Nanobody design against a DUF6455 family protein

The site on this DUF6455 family protein from Paracoccaceae mixed greasy helical side chains with charges of both signs and an adjoining loop. A binder had to cover the nonpolar surface without burying those charges unpaired. Nothing here was measured: all structures and outcomes were computed.

Target sequence: MTHPLGDIRHHFMLSQSMAKVIGADLAHAVHEGRLSQQDWSDAVTRCRGCDWAQACEDWLVAQGEADAAAPATCANAALFRRLAS

Starting nanobody: QVQLVESGGSLVQPGGSLRLSCAASGRIDDDYIVGWFRQAPGKEREFVAAILWIFGRTNYADSAKGRFTLSRDNTKNTVYLQMNSLKPDDTAVYYCAAIELGKRIRNEEAYKYWGQGTQVTVSS

Predicted structure:
């Protein structure tokens, strides 16, 4: 349970950073029709509601030293993993 | 076009503490990680610690865990490496470096910007 929702600027940047490290090229996905603007807005909202932002940030800084798959704590892991393929 | 300058290297006794600084000549892009490496005489350069600039999250080599703390000051474009419980084995030239997010922090060849280094000597 998250109350209140996390900061929108922080979580927008966190979501972009997670996508980048997972290898999900968001701009390319939009051009290919694999990610809509609504899909992206929903992803950022999921991140804002997530209690585990710090665990994702820890994963980000570890880059390539851990499993390349998205961490289990990331609310957008399944999305970003699909977009990375 | 970012220049990194280390400072704070000194001679200290075993068990002592020292804080290194890495000042950037301009604003570090939000998607960079700042790392510290060190090179002891006759040894290869090794990763010490890294901090993700945008969020301030850190990652440490095993040799640094529990003794070193990496932090940042956004207003000064500066990263600090606080080193405690120093041992003679910590004697080295310490280098500050920056790498783009999404690259391996332990791969020194991937680092885009490097400082000139600052000498730390731990000796009685």
């Amino acid at each position: 349970m998250t109350h209140p929702l996390g900061d929108i600027r922080h979580h927008f940047m966190l979501s972009q950073s997670m996508a980048k490290v997972i290898g999900a090229d968001l701009a390319h996905a939009v051009h290919e029709g694999r990610l809509s603007q609504q899909d992206w807005s929903d992803a950022v909202t999921r991140c804002r509601g997530c209690d585990w932002a710090q665990a994702c940030e820890d994963w980000l800084v570890a880059q390539g030293e851990a499993d390349a798959a998205a961490p289990a704590t990331c609310a957008n892991a399944a999305l970003f993993r699909r977009l990375a393929s | 076009q970012v220049q990194l300058v280390e400072s704070g290297g000194s001679l200290v006794q075993p068990g002592g503490s020292l804080r290194l600084s890495c000042a950037a000549s301009g604003r570090i892009d939000d998607d960079y990680i700042v790392g510290w490496f060190r090179q002891a005489p006759g040894k290869e350069r090794e990763f010490v610690a890294a901090i993700l600039w945008i969020f301030g999250r850190t990652n440490y080599a095993d040799s640094a865990k529990g003794r070193f703390t990496l932090s940042r000051d956004n207003t000064k474009n500066t990263v600090y490496l606080q080193m405690n419980s120093l041992k003679p084995d910590d004697t080295a030239v310490y280098y500050c470096a920056a790498i783009e997010l999404g690259k391996r922090i332990r791969n020194e060849e991937a680092y885009k910007y490097w400082g000139q280094g600052t000498q730390v000597t731990v000796s009685s």

Residues are numbered sequentially along each chain, not by an antibody scheme. The starting binder laid CDR2 across target His10, Met13, Leu14, Leu60 and Val61, and CDR3 against Ser17 and Val21. Each trial edited the best design so far, called the parent. Edited residues are always the binder's, and the residues they touch are the target's.

1. p.Ala50Phe/p.Phe55Trp enlarged two CDR2 residues. Ala50 had grazed target Val61, while Phe55 lay against His10, Met13, Leu14 and Glu57. Predicted binding was improved, and this design became the parent. Phe50 packed on Val61, and Trp55 added Leu60 to the old contacts. The pose shifted, and binder Asp30 gained a salt bridge to target Arg9. Fuller coverage of nonpolar surface probably helped, though neither edit was tested alone.

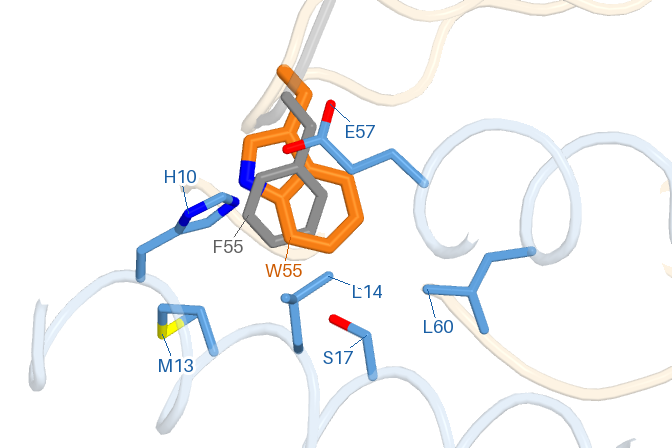
Position 55 in p.Phe55Trp near target His10, Met13, Leu14 and Leu60, with the old side chain gray, the new one orange and target residues blue. Throughout, dashed lines are the polar contacts of just the one model drawn; the text counts only contacts that most of the models share.

2. p.Ile105Phe changed a CDR3 residue whose backbone hydrogen-bonded to that of target Gly64. The edit was computed to be strongly unfavorable, and no reliable pose emerged. A backbone bond does not require isoleucine, so the old contact did not explain the loss.

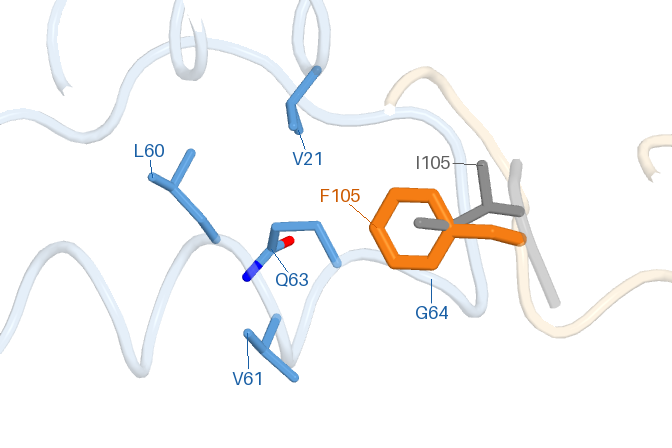
p.Ile105Phe beside target Val21, Gln63 and Gly64.

3. p.Arg57Phe/p.Leu101Ala/p.Arg106Tyr spanned CDR2 and CDR3. Binder Arg57 had formed salt bridges with target Glu57 and Asp58, Leu101 had rested on Ser17, Lys20 and Val21, and Arg106 had paired with Glu65. The modelled interaction got much weaker, with no dependable placement. Removing two charge partners and trimming a nonpolar contact could each have contributed.

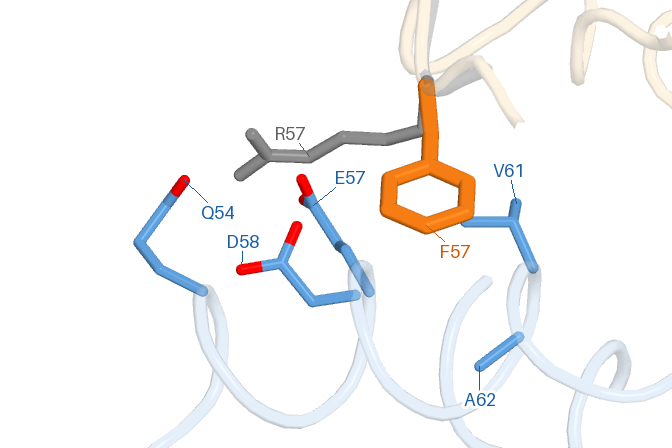
p.Arg57Phe, overlaid on the parent's pose, near target Glu57, Asp58 and Val61.

4. p.Ile54Val/p.Arg104Gly shortened CDR2 Ile54, which touched target Met13, and CDR3 Arg104, which lay on Ala66. The variant was predicted to bind far more weakly and could not be placed with confidence. Valine offers less packing surface and glycine can loosen a loop, but the two effects were not separated.

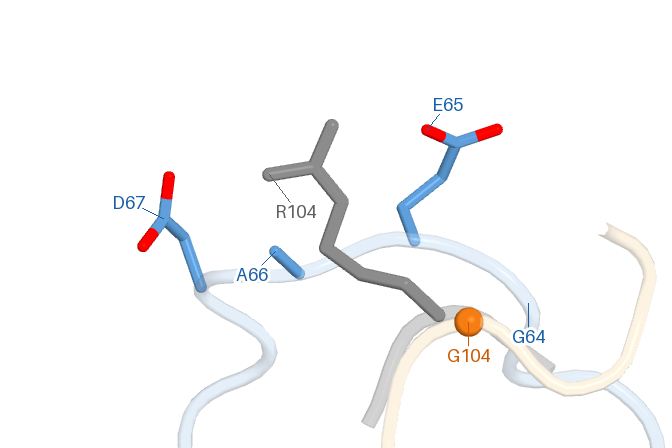
p.Arg104Gly beside target Glu65, Ala66 and Asp67.

5. p.Leu52Phe put a ring where CDR2 leucine had packed against target Val61. Predicted binding was sharply reduced, and the pose became uncertain. This parent may have been unable to accommodate the extra bulk.

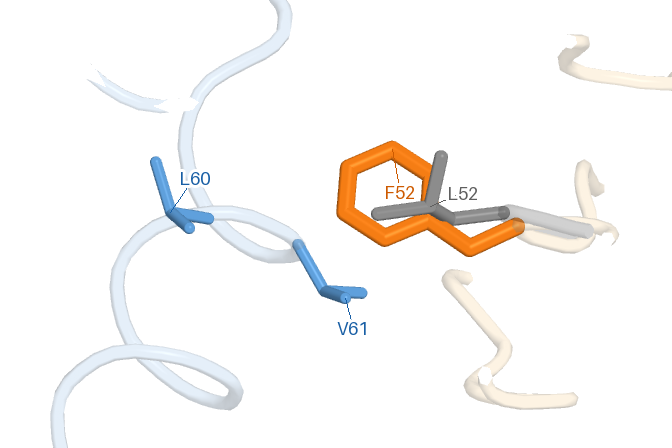
p.Leu52Phe next to target Leu60 and Val61.

6. p.Gly102Ser added a small polar side chain in CDR3, where glycine had only brushed target Lys20 and Val21. It was computed to be unfavorable, and the parent was kept. Serine touched the same residues just as lightly, so the contacts offered no explanation.

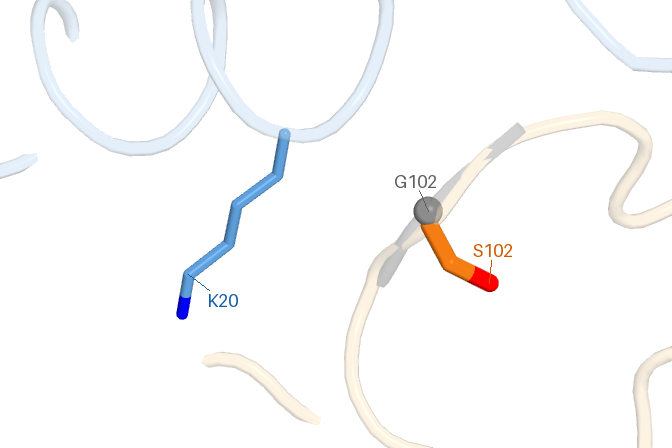
p.Gly102Ser near target Lys20.

7. p.Phe50Trp/p.Leu52Phe/p.Arg106Trp enlarged two residues that sat on target Val61 and replaced the arginine paired with Glu65. The modelled interaction got far weaker, leaving no credible pose. The phenylalanine at 52 had already been costly alone in this parent, so little could be concluded about either tryptophan.

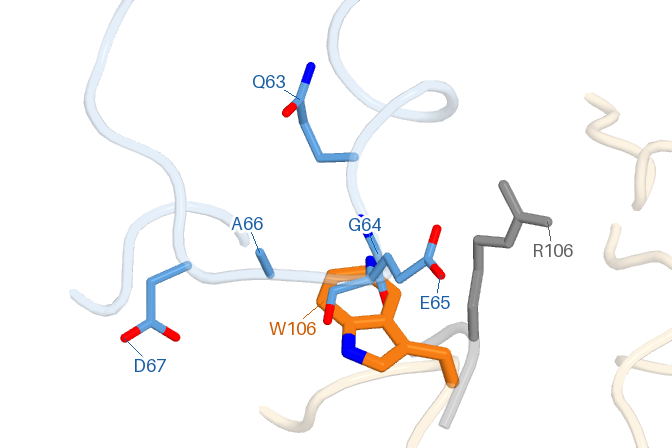
p.Arg106Trp, overlaid on the parent's pose, beside target Gly64 and Glu65.

8. p.Asp30His replaced the CDR1 carboxylate that paired with target Arg9. The variant was predicted to bind more weakly. His30 lay against Met13 instead, and binder Arg104 left target Ala66. The new packing apparently did not repay the lost salt bridge.

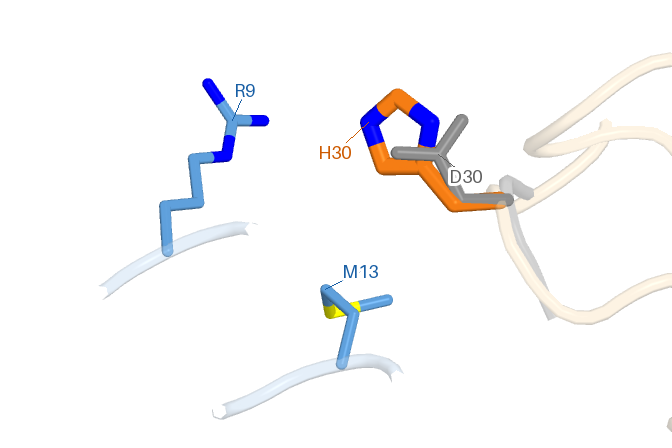
p.Asp30His with target Arg9 and Met13.

9. p.Asp31Gly/p.Gly102Ser/p.Asn107Ala touched CDR1 and CDR3. Asp31 had formed a salt bridge with target Lys20, Gly102 had grazed Lys20 and Val21, and Asn107 had skimmed Gly64 and Glu65. Predicted binding was greatly reduced, with no trustworthy pose. Losing the salt bridge plausibly added to the cost already seen for serine.

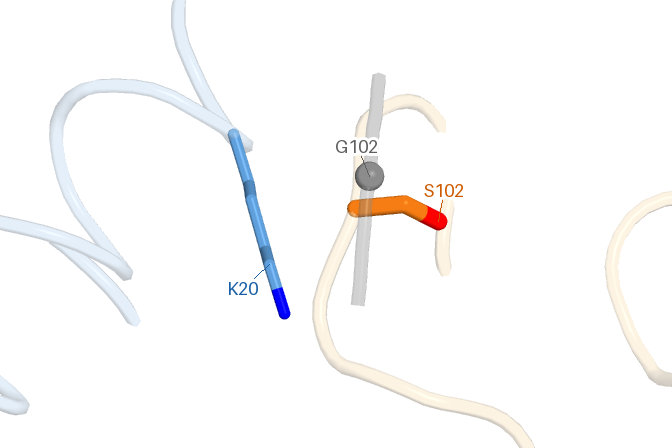
p.Gly102Ser, one of this trial's edits, near target Lys20.

10. p.Leu52Phe/p.Trp55Phe/p.Lys103Tyr altered the leucine on target Val61, the tryptophan on the patch around Met13, and a CDR3 lysine that lay along Ile22 and Gly23 and paired with Asp67. The set was computed to be highly unfavorable and gave no convincing complex. The edit at 52 could have sufficed, though tyrosine also gave up a charge pair.

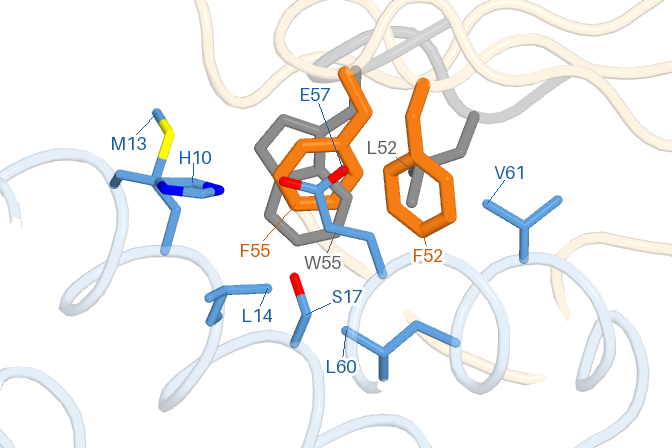
p.Trp55Phe and p.Leu52Phe near target Met13, Leu14, Leu60 and Val61.

11. p.Asp30Lys/p.Lys103Asn changed the binder's salt-bridge partners for target Arg9 and Asp67. The variant was predicted to bind much more weakly, and its placement was unresolved. Lysine probably repelled Arg9, while neutral asparagine could not balance Asp67.

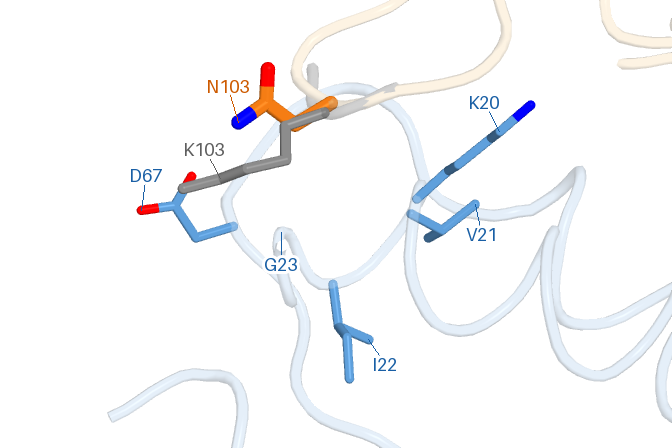
p.Lys103Asn, overlaid on the parent's pose, near target Gly23 and Asp67.

12. p.Ile54Tyr/p.Trp55Phe/p.Ile105Phe changed the isoleucine on target Met13, the neighboring tryptophan on His10, Met13, Leu14, Glu57 and Leu60, and the isoleucine backbone-bonded to Gly64. The modelled interaction got stronger, and all three edits passed into the new parent. Tyr54 covered both His10 and Met13, and Phe55 kept all of tryptophan's partners. Phe105 retained the backbone bond and packed on Val21, Gln63 and Gly64. Broader aromatic packing may have helped. Since Phe105 alone had been very costly, its effect apparently depended on the accompanying CDR2 edits.

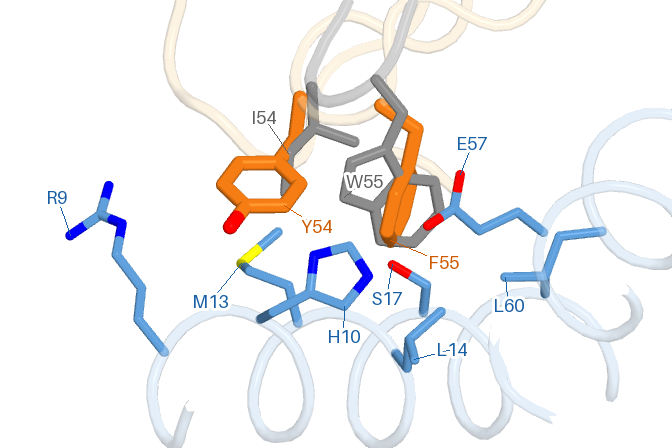
p.Trp55Phe and p.Ile54Tyr against target Arg9, His10, Met13 and Leu14.

13. p.Gly102Ser was applied to the new parent, where glycine still made only glancing contact with target Lys20 and Val21. Predicted binding was improved, and the edit was carried forward. Serine itself gained no contact, but binder Lys103 formed a backbone hydrogen bond with target Lys20, and binder Tyr54 reached Arg9. Binder Arg106 gained a bond to the Val61 backbone and lost its salt bridge to Glu65. Serine may have adjusted the loop's shape in a way that suited this parent but not that of trial 6.

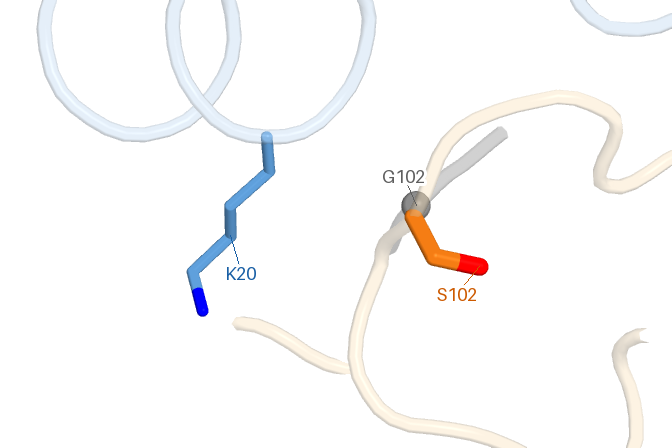
p.Gly102Ser with target Lys20.

14. p.Phe55Leu/p.Lys103Asn/p.Arg104Asn replaced the ring on the Met13 patch and two basic residues that now both paired with target Asp67. The combination was computed to be very unfavorable. Leu55 held only Leu14 and Glu57, Asn103 lay on Val21, and Asn104 hardly reached the target. Reduced coverage and the loss of both salt bridges were likely causes, in unknown proportion.

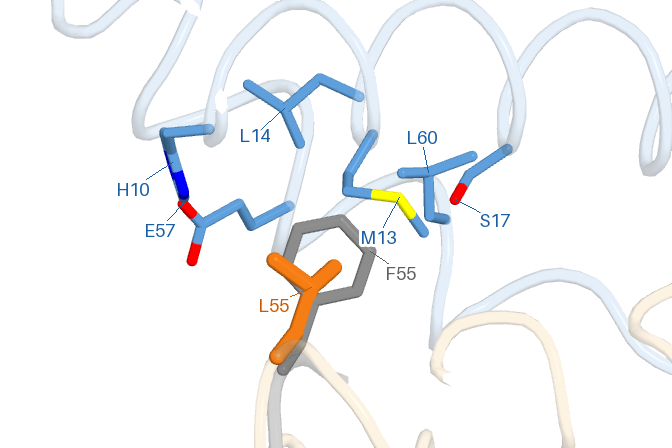
p.Phe55Leu near target His10, Met13, Leu14 and Glu57.

15. p.Leu101Tyr/p.Ser102Phe/p.Lys103Glu rewrote a stretch of CDR3. Leu101 had packed on target Ser17, Lys20 and Val21, Ser102 had brushed the latter two, and Lys103 had bonded to Lys20 and Asp67. Predicted binding was heavily reduced. Tyr101 kept only Lys20, Phe102 lay on Ser17 and Lys20, and Glu103 found no lasting partner. The rings may have displaced the loop from Val21, and Asp67 probably repelled the glutamate.

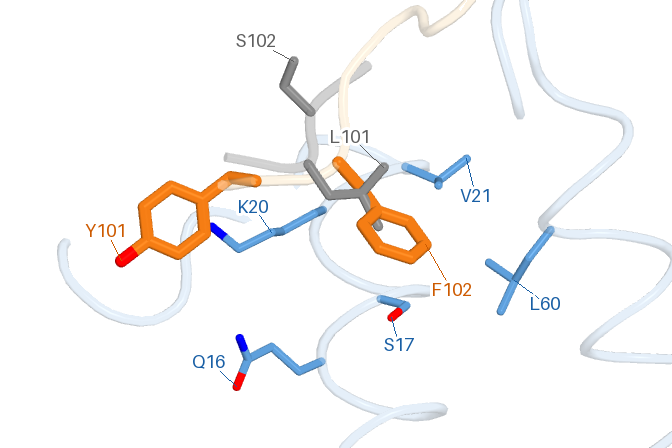
p.Leu101Tyr and p.Ser102Phe near target Ser17, Lys20 and Val21.

16. p.Leu52Phe/p.Ala110Arg changed the leucine on target Val61 and a CDR3 alanine with no stable target contact. Predicted binding was essentially unchanged, so the parent stayed. Phe52 touched Leu60 as well as Val61, but binder Phe55 lost Leu60, and Arg110 found no partner. The ring seemed to redistribute packing here. Its tolerance, unlike in trial 5, could have reflected the changed parent or the accompanying arginine.

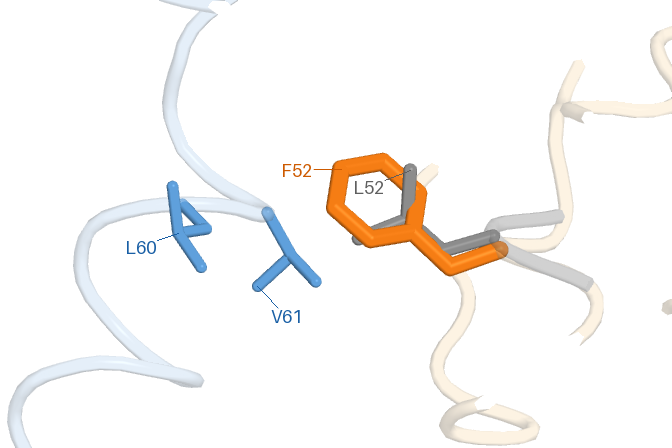
p.Leu52Phe with target Leu60 and Val61.

17. p.Leu101Trp/p.Ser102Gln enlarged the leucine on target Ser17, Lys20 and Val21 and the serine that skimmed Lys20 and Val21. The modelled interaction got markedly weaker. Trp101 exchanged Lys20 for Leu60, and Gln102 only grazed Lys20. Binder Lys103 lost its backbone bond to Lys20 and binder Arg104 its salt bridge to Asp67, suggesting that the added bulk moved the loop.

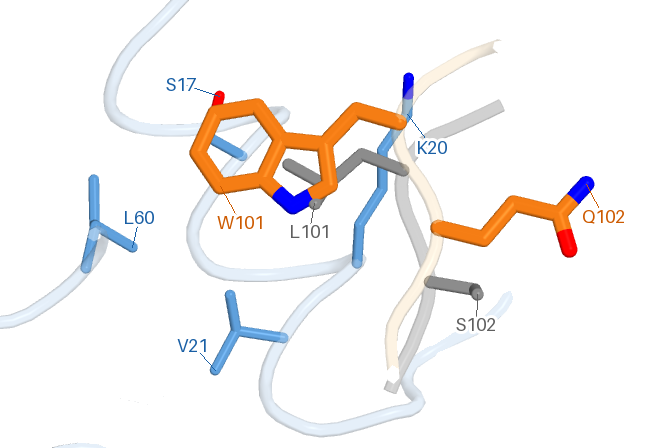
p.Leu101Trp and p.Ser102Gln near target Ser17, Lys20, Val21 and Leu60.

18. p.Tyr54Leu/p.Leu101Pro replaced the tyrosine spanning target Arg9, His10 and Met13 and the leucine on Ser17, Lys20 and Val21. The variant was predicted to bind far more weakly, without a reliable pose. Leucine has less reach than tyrosine and proline restricts the backbone, so either could have been responsible.

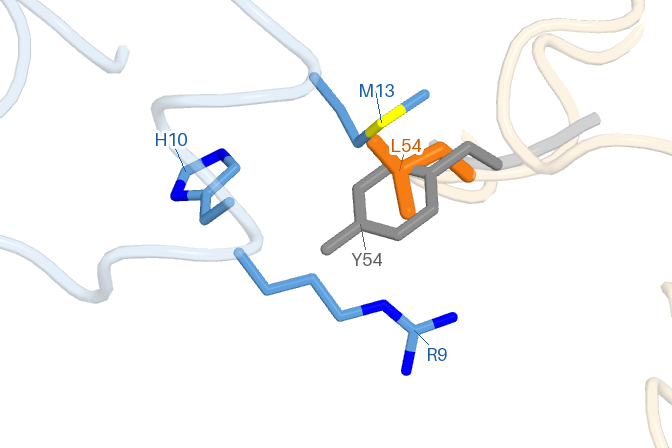
p.Tyr54Leu near target Arg9, His10 and Met13.

The best design was that of trial 13, which differed from the start by p.Ala50Phe/p.Ile54Tyr/p.Gly102Ser/p.Ile105Phe. It was predicted to bind far more tightly than the starting nanobody, although its modelled interface was only moderately certain.

Final nanobody: QVQLVESGGSLVQPGGSLRLSCAASGRIDDDYIVGWFRQAPGKEREFVAFILWYFGRTNYADSAKGRFTLSRDNTKNTVYLQMNSLKPDDTAVYYCAAIELSKRFRNEEAYKYWGQGTQVTVSS

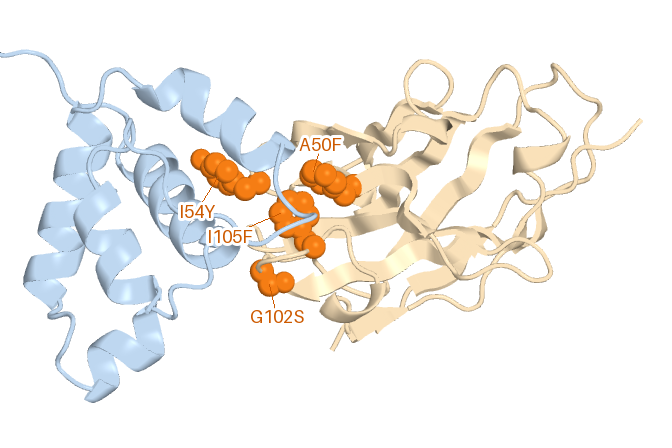
The final complex, with the target pale blue, the binder pale orange and side chains that differ from the start as orange spheres.

The predictions favored aromatic residues at binder positions 54 and 55 over target His10, Met13 and Leu14, with Phe50 and Leu52 covering Val61. In CDR3 they favored leucine at 101 against Ser17, Lys20 and Val21, a small residue at 102, and backbone hydrogen bonds from 105 and 106 to Gly64. Complementary charges surrounded this packing: binder Asp30 faced target Arg9, Asp31 and Glu100 faced Lys20, Arg57 faced Glu57 and Asp58, and Lys103 and Arg104 faced Asp67.

The predictions disfavored removing or reversing those charges, replacing Leu101 or Arg106, placing bulk at 102, and using smaller aliphatic residues at 54 or 55. Most of that evidence came from combined edits, with the loss of Asp30 the only charge change tested alone. Phe52, Ser102 and Phe105 fared differently in different backgrounds, so their predicted value depended on the rest of the binder.